Researcher: The site on this M67 family peptidase from Chloroflexota mixes greasy side chains with acids and lysines. How can an antibody Fv cover the former without burying the charges unpaired?

The target is MRCLGCSDLDAMSVVFRLRKKHWQQMRADAAHKAPEEACGLVAGLEGTSTKVYAVENSLHSPVKFRMDAQQQVDAFLKIEKKGWELAAIYHSHPNGPETPSITDIAEAAYPDVIHLIWSGLNGEWQCRGFIIRQGAFVEIGLEVLDQE

The starting binder is VH: EVQLQQSGPELVQPGASVKISCKTSGYIRPSPRMHWVKQSHGKSLEWIGGILPLIGYKSYKQSFKDKATLTVDKSSSTAYMELNSLTSEDSAVYYCATRRYGYWGQGTLVTVSA VL: DILLTQSPAILSVSPGERVSFSCRASQSVDDPLHWFQQRINGSPRLLIEYPSTLASGIPSRFSGSGSGTDFTLTINSVESEDIADYYCQQSSGDTMTFGSGTKLEIK

Predicted structure:
């Protein structure tokens, strides 16, 4: 599903690099929290992930998420202290869809942040990255780095 | 290149309010926490408070909680600080700054005239 | 809140001399401490992150050291462009604190 009105060149050229351990951390969090939606923040520097901050979904819902307010603030302060940036947020759709839901698009609270969506269809966890703005989304590339 | 552009100097009367703007350009990523800093003539830097634009979380130095109000307009990438009930002690240069990258605005001179 | 005390208030040195700026915290800190330069009529400029990491674009004559309560900024050969006020800064939780500042003068 493509974003209407977005610049194809700007959106299609964005690639976010995830270290393998951060990819695995998010997948484990999504699997552990299922059937509830998992969520969290991903810190980064220069387009590469530096740390994953799993946070509580205060809604405890299989179809919506809301990051716990205090844990969210605490993560932001830790990221600032390290000189990192918020590179992405993630949440899971244990039963799909693999793309942003109607709720995700409507509540686009993080317009300049990459959204990583973990879907658990067919017992396998997959992750796709998006930029979500009011009324639309566009998919971005993900590169998983093999780190020792 | 990230740049912080502040609104121009203000000459105001005691008891008035002033609203200073700080526009961020050059970002293609979420804005970090925006900080506001006061510097009276010949004095040290004094932190006023900060705001996280994405979630609206605000923090203030205790002495500024009743003096300053921080807001943000995400659509224009502009942060604001409003100072109320101005006195001569509020005459200073006010800076916005992002701590993560060490970027500072050019400063806004506020002069509270007698 | 942590109080940062800088001493001396004024350093007066000749070009080419080595100079050190002191910053003392009121309690031991694990959080990052930074150093800033502010030239006359200028905005502050980040010099040192997390007491010893040189910020991008800062000349190698600047260095930082220290831990716990005592921190030092050093210029190993002062140049005329270094005439400025120097501040240390520390974050604690969601707040920031600046030191009292040290003015560098060139004789």
């Amino acid at each position: 599903m493509r974003c209407l009105g977005c610049s194809d060149l700007d959106a299609m050229s964005v690639v976010f690099r995830l270290r393998k351990k951060h990819w695995q951390q998010m997948r484990a969090d999504a699997a552990h929290k299922a059937p509830e939606e998992a969520c969290g923040l991903v810190a980064g520097l220069e387009g590469t992930s530096t740390k994953v901050y799993a946070v509580e979904n205060s809604l405890h819902s299989p179809v919506k998420f809301r990051m716990d307010a205090q844990q969210q603030v605490d993560a932001f302060l830790k990221i600032e202290k390290k000189g990192w940036e918020l590179a992405a947020i993630y949440h899971s759709h244990p039963n799909g869809p693999e793309t942003p839901s109607i709720t995700d698009i409507a509540e686009a609270a993080y317009p300049d942040v990459i959204h990583l969506i973990w879907s658990g269809l067919n017992g396998e966890w997959q992750c796709r990255g998006f930029i979500i703005r009011q009324g639309a989304f566009v998919e971005i590339g993900l590169e998983v780095l093999d780190q020792e | 290149e990230v740049q912080l552009q502040q609104s121009g100097p203000e000459l105001v009367q005691p008891g008035a309010s002033v609203k200073i703007s700080c526009k961020t350009s050059g970002y293609i990523r979420p804005s970090p926490r925006m900080h506001w800093v006061k510097q009276s003539h010949g004095k040290s830097l004094e932190w006023i408070g900060g705001i996280l634009p994405l979630i609206g979380y605000k923090s203030y130095k205790q002495s500024f909680k009743d003096k300053a109000t921080l807001t943000v307009d995400k659509s224009s990438s502009t942060a604001y600080m409003e100072l109320n009930s101005l006195t001569s002690e509020d005459s200073a240069v006010y800076y916005c700054a992002t701590r993560r990258y060490g970027y500072w605005g050019q400063g806004t001179l506020v002069t509270v005239s007698a | 809140d942590i109080l940062l005390t800088q001493s001396p208030a004024i350093l007066s040195v000749s070009p080419g001399e080595r100079v050190s700026f002191s910053c003392r915290a009121s309690q031991s800190v694990d959080d990052p401490l930074h150093w800033f330069q502010q030239r006359i009529n200028g905005s502050p400029r980040l010099l040192i992150e997390y007491p010893s990491t040189l910020a991008s674009g800062i000349p190698s004559r600047f260095s930082g050291s220290g831990s716990g309560t005592d921190f030092t900024l050093t210029i190993n050969s002062v140049e005329s462009e270094d005439i400025a006020d120097y501040y240390c800064q520390q974050s604690s939780g969601d707040t920031m604190t600046f030191g009292s500042g040290t003015k560098l003068e060139i004789k």

Modeller: Every structure and outcome here is computed, with none measured by experiment. H: and L: mark the binder's heavy and light chains, each numbered sequentially; unprefixed residues are the target's. The template is the best design so far.

Researcher: H:R29 in CDR-H1 forms a salt bridge with E85, and H:I55 in CDR-H2 packs against Q72 and F76. Do H:R29M and H:I55T favour complex formation?

Modeller: It is predicted to be strongly disfavoured. No reliable pose emerges. Losing either the charge pair or the hydrophobic cover could be responsible.

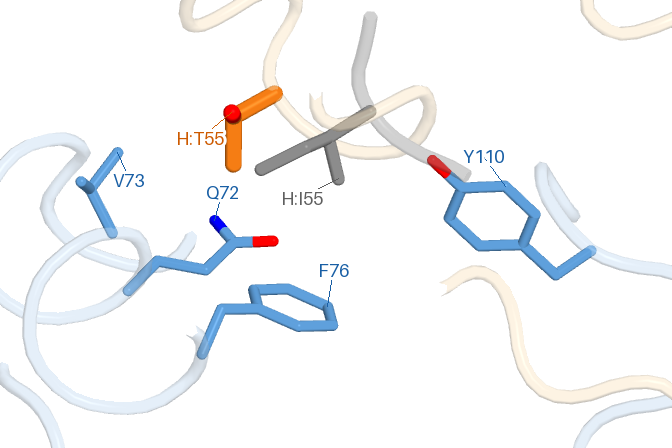
H:I55T beside Q72, V73, F76 and Y110, with the old side chain gray, the new orange and target residues blue. These views use one predicted model apiece and draw its polar contacts as dashes; a bond that most other predictions lack is treated as absent in the text.

Researcher: H:R100 in CDR-H3 rests on G83, and L:P32 in CDR-L1 on K81. Do H:R100Q and L:P32Y make the binder stick better?

Modeller: Yes, predicted binding improves, and this mutant becomes the template. H:Q100 only grazes E80, K81 and G83, while L:Y32 packs against K81 and hydrogen-bonds to K82. L:S92 gains a backbone hydrogen bond to K81, though L:D31 loses its K81 salt bridge and L:D94 leaves L77. The tyrosine may help, as may removing positive charge near the lysines.

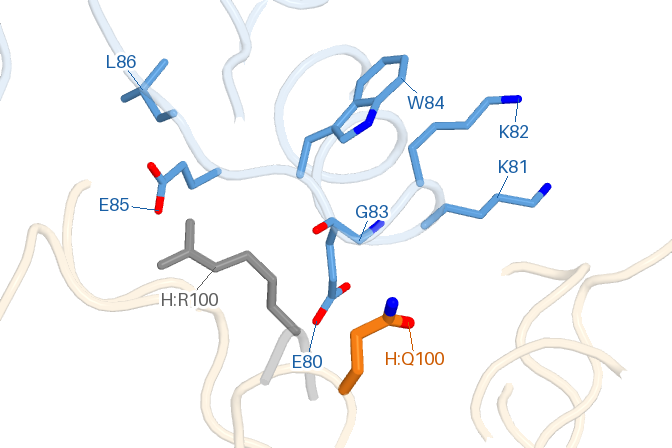
H:R100Q near E80, K81, K82 and G83.

Researcher: H:L52 in CDR-H2 lies against F76, and L:S92 in CDR-L3 has that backbone bond. Should H:L52V with L:S92I increase affinity?

Modeller: No, a large decrease is expected, with no dependable pose. Valine may be too short to cover F76 well, but the isoleucine could also contribute.

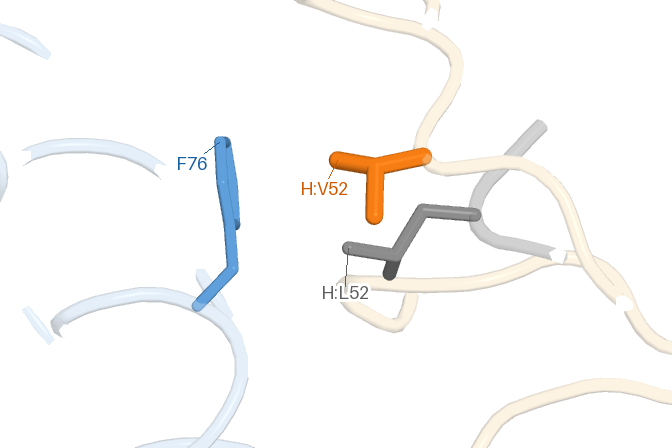
H:L52V beside F76.

Researcher: H:Y57 in CDR-H2 packs against V73. Imagine the template with only H:Y57F. How does affinity compare?

Modeller: It is predicted to be lower. The ring still meets V73, and H:R99 gains packing and a hydrogen bond with E80. The hydroxyl seems to matter, though the contacts don't show why.

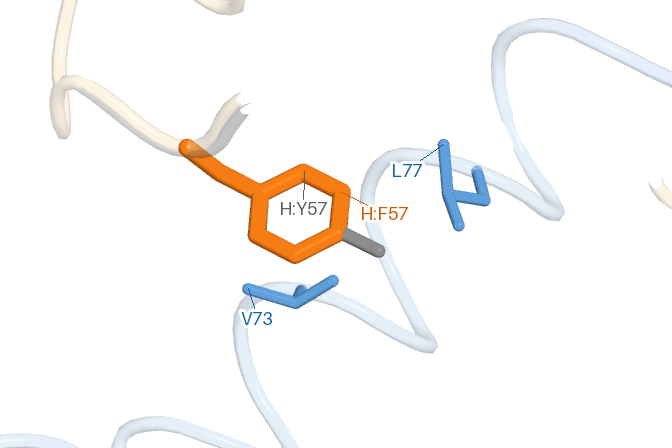
H:Y57F beside V73 and L77.

Researcher: With H:Q100 skimming E80, K81 and G83, and L:S92 bonded to K81, do H:Q100R and L:S92Y favour the complex?

Modeller: The prediction strongly disfavours it, and no pose is trustworthy. Restored positive charge may repel the lysines, or tyrosine may fit poorly. The starting design accommodates that arginine, so it is hard to blame alone.

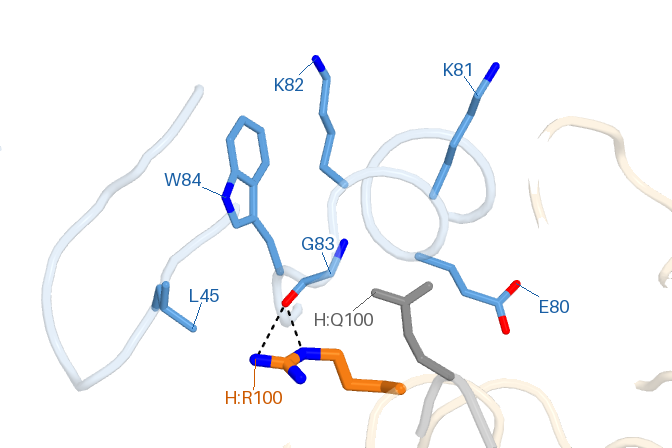
H:Q100R near E80, K81, K82 and G83.

Researcher: H:I28 in CDR-H1 has no lasting target contact. Does H:I28N tighten binding?

Modeller: No, modelled binding stays roughly where it is, and the template stands. Asparagine finds no steady partner either, which probably explains the indifference.

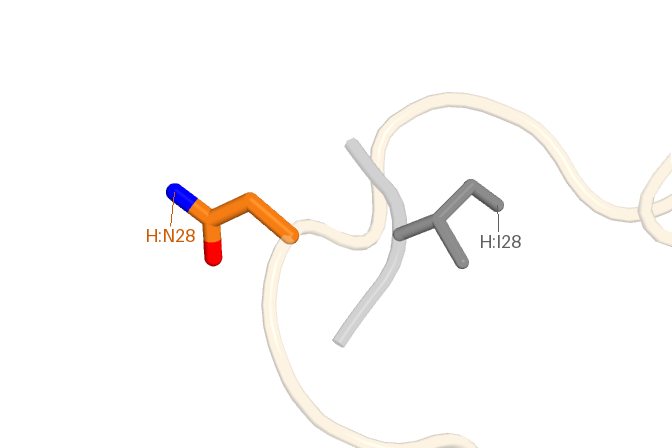
H:I28N, with no target residue close enough to draw.

Researcher: H:L54 in CDR-H2 touches F76 and Y110, and H:Y57 covers V73. Are H:L54R and H:Y57G expected to raise affinity?

Modeller: No, a steep fall is expected, and the binder has no convincing pose. Arginine brings charge to a greasy patch and glycine removes a whole ring; either could be costly.

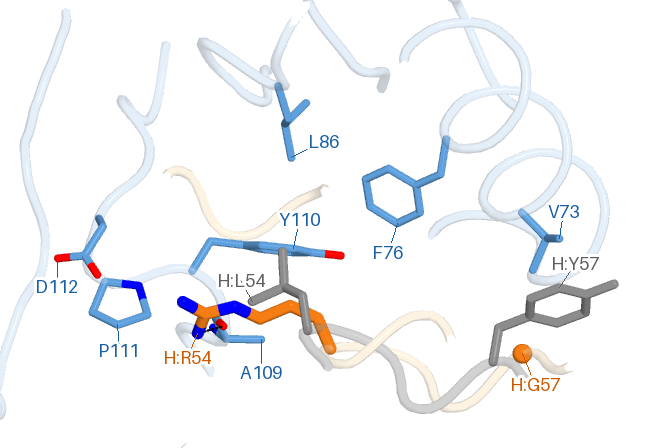
H:L54R and H:Y57G near V73, F76 and Y110.

Researcher: Suppose H:Y57I alone replaces that ring on V73. How does affinity compare?

Modeller: It is predicted to be far lower, again without a settled pose. Hydrophobicity seems insufficient; a short, branched side chain probably cannot stand in for a flat ring.

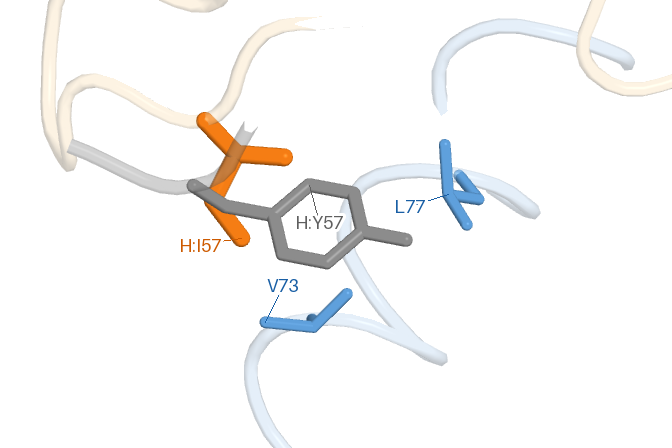
H:Y57I beside V73 and L77.

Researcher: Back to H:L52, which touches F76. Does H:L52F favour complex formation?

Modeller: It is favoured in the prediction, and this mutant is the new template. H:F52 contacts F76, L77 and E80, while H:Q100 gains hydrogen bonds to the backbone of E80 and K81. The larger ring probably covers more of the helix's nonpolar face.

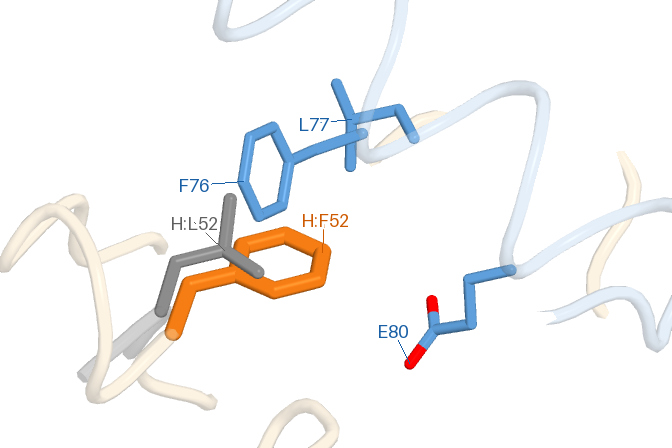
H:L52F beside F76, L77 and E80.

Researcher: H:P30 in CDR-H1 sits against L86 and V113, and L:S92 still bonds to K81. Do H:P30T and L:S92H improve the grip?

Modeller: Yes, predicted binding improves, and both substitutions enter the template. H:T30 packs against E85 and L86. L:H92 keeps the backbone bond, though H:Q100 loses its bond to K81. Threonine may suit this partly polar strand, but histidine's share is unresolved.

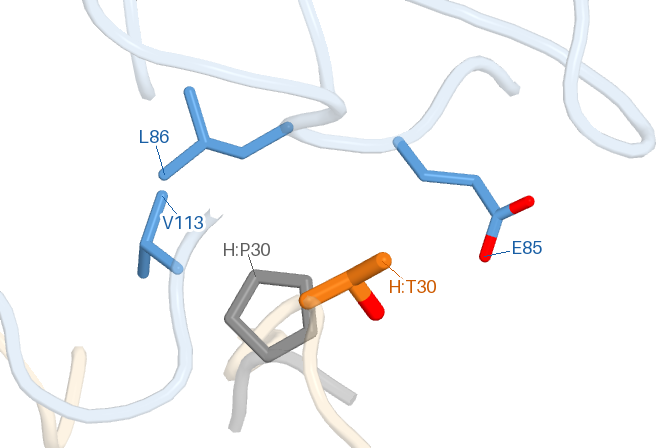
H:P30T near E85, L86 and V113.

Researcher: H:T30 now touches E85 and L86, and H:R33 in CDR-H1 forms a salt bridge with E80. Should H:T30S with H:R33K increase affinity?

Modeller: No, a large drop is expected. Serine keeps only L86, and lysine touches E80 without the bridge. H:Y27 also loses its hydrogen bond to D112, H:R29 its packing on D112, and H:L54 its contact with V113. Threonine's methyl or arginine's broad guanidinium may help hold the arrangement.

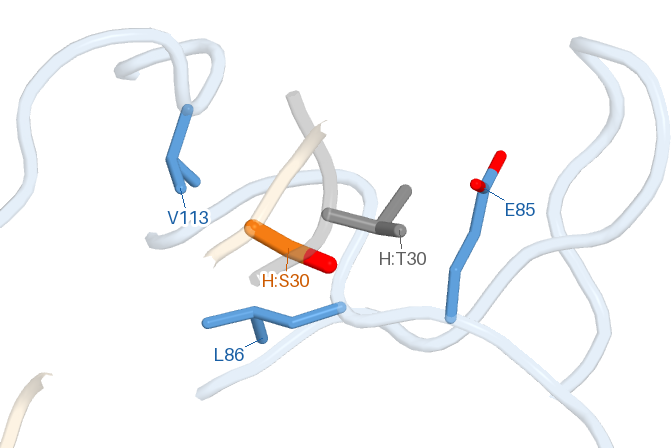
H:T30S near E85, L86 and V113.

Researcher: Picture H:T30L and H:F52V, replacing the threonine on E85 and L86 and the ring on F76 and L77. How does affinity compare?

Modeller: It is computed to be much lower. H:L30 shifts to P111, and H:V52 keeps only F76. H:R29 bridges to E85, but the same D112 and V113 contacts disappear. Extra bulk at one position and too little at the other may displace the binder.

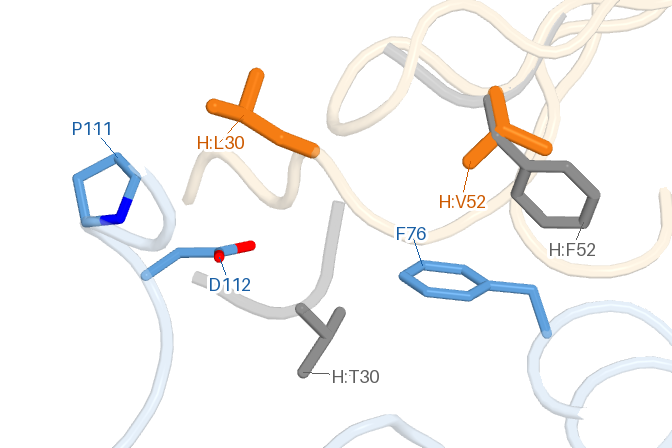
H:T30L and H:F52V near F76, P111 and D112, with the old binder laid onto the new pose.

Researcher: H:Y27 in CDR-H1 hydrogen-bonds to D112, and H:L54 contacts F76, Y110 and V113. Do H:Y27R and H:L54K favour the complex?

Modeller: It is heavily disfavoured in the model. H:R27 finds no steady partner despite the acidic D112, and H:K54 retains only Y110. Charge seems a poor replacement for fitted packing, though the two effects are inseparable.

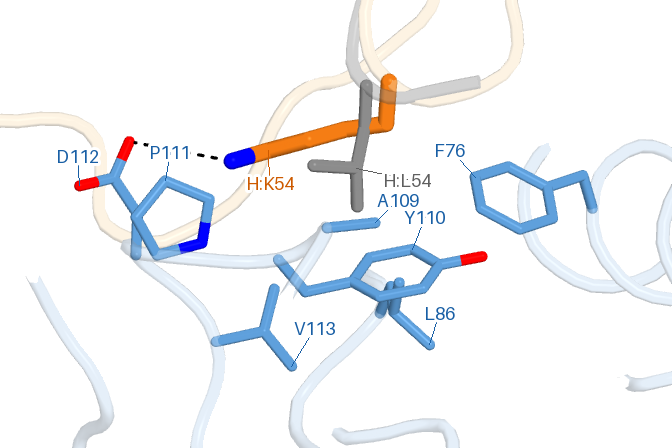
H:L54K near F76, Y110 and V113.

Researcher: Take H:T30, on E85 and L86, and H:Y57, on V73. Do H:T30M and H:Y57L make the binder stick better?

Modeller: No, predicted binding is far worse. Methionine just brushes P111, while leucine keeps V73. H:R29 pairs with E85, and those D112 and V113 contacts vanish again. As with H:T30L, a longer side chain may not fit beside the strand.

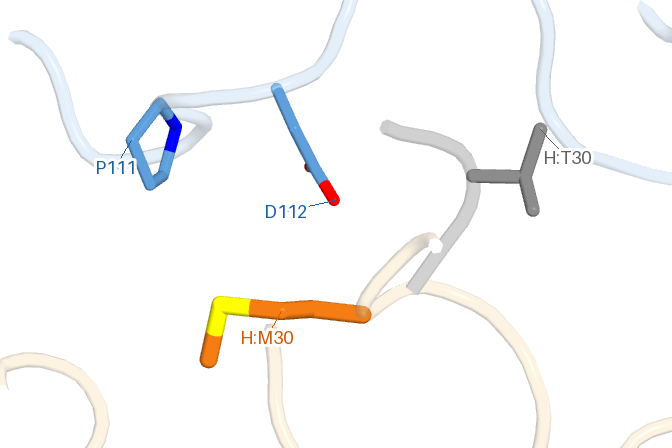
H:T30M near P111 and D112, with the old binder laid onto the new pose.

Researcher: H:H35 in CDR-H1 hydrogen-bonds to E80, and L:S91 in CDR-L3 grazes K81. Are H:H35Y and L:S91Y expected to increase affinity?

Modeller: No, a sharp decrease is expected. H:Y35 still bonds to E80 and L:Y91 packs against K81, yet the same D112 and V113 contacts go. The added bulk may tilt the binder away from that loop.

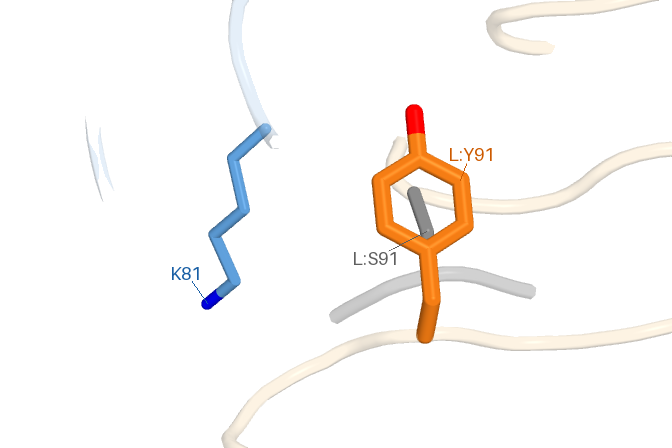
L:S91Y beside K81.

Researcher: Imagine only H:Y57L, changing the residue on V73. How does affinity compare with the template?

Modeller: It is predicted to be far lower. Leucine still touches V73, but H:Y27 lets go of D112, suggesting that the tyrosine helps orient the whole binder. This substitution could also account for the loss seen alongside H:T30M.

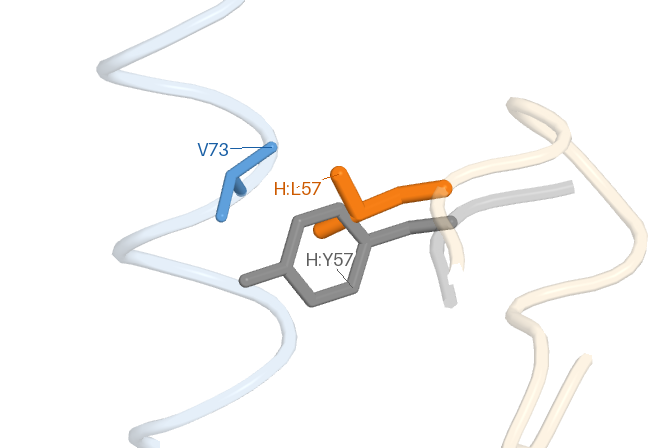
H:Y57L beside V73.

Researcher: Which design is best overall, and what does this target want?

Modeller: The best carries H:P30T, H:L52F, H:R100Q, L:P32Y and L:S92H. It is predicted to bind far better than the start, with a confidently modelled interface.

Its sequence is VH: EVQLQQSGPELVQPGASVKISCKTSGYIRTSPRMHWVKQSHGKSLEWIGGIFPLIGYKSYKQSFKDKATLTVDKSSSTAYMELNSLTSEDSAVYYCATRQYGYWGQGTLVTVSA VL: DILLTQSPAILSVSPGERVSFSCRASQSVDDYLHWFQQRINGSPRLLIEYPSTLASGIPSRFSGSGSGTDFTLTINSVESEDIADYYCQQSHGDTMTFGSGTKLEIK

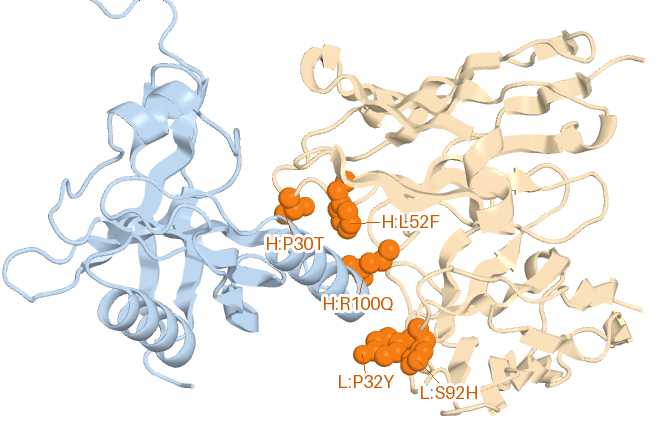
The final complex, with the target pale blue, the binder pale orange and side chains differing from the start as orange spheres.

Modeller: The predictions favour hydrophobic cover over V73, F76 and L77, supplied by H:F52, H:L54, H:I55 and H:Y57. Single substitutions support phenylalanine over leucine at H:52, and tyrosine over every alternative tried at H:57.

The other preferences rest on paired substitutions or contacts alone. E80 takes a salt bridge from H:R33 and a hydrogen bond from H:H35. E85 pairs with H:R99, beside a compact H:T30 on L86. H:Y27 and H:R29 hold D112. Around K81 to G83, the favoured partners are polar or aromatic: H:Q100, L:Y32, L:Y50 and L:H92.

The predictions argue against aliphatic residues at H:57 and, less directly, against valine at H:52, positive charge at H:54, long side chains at H:30 and added bulk at H:35 and L:91 together.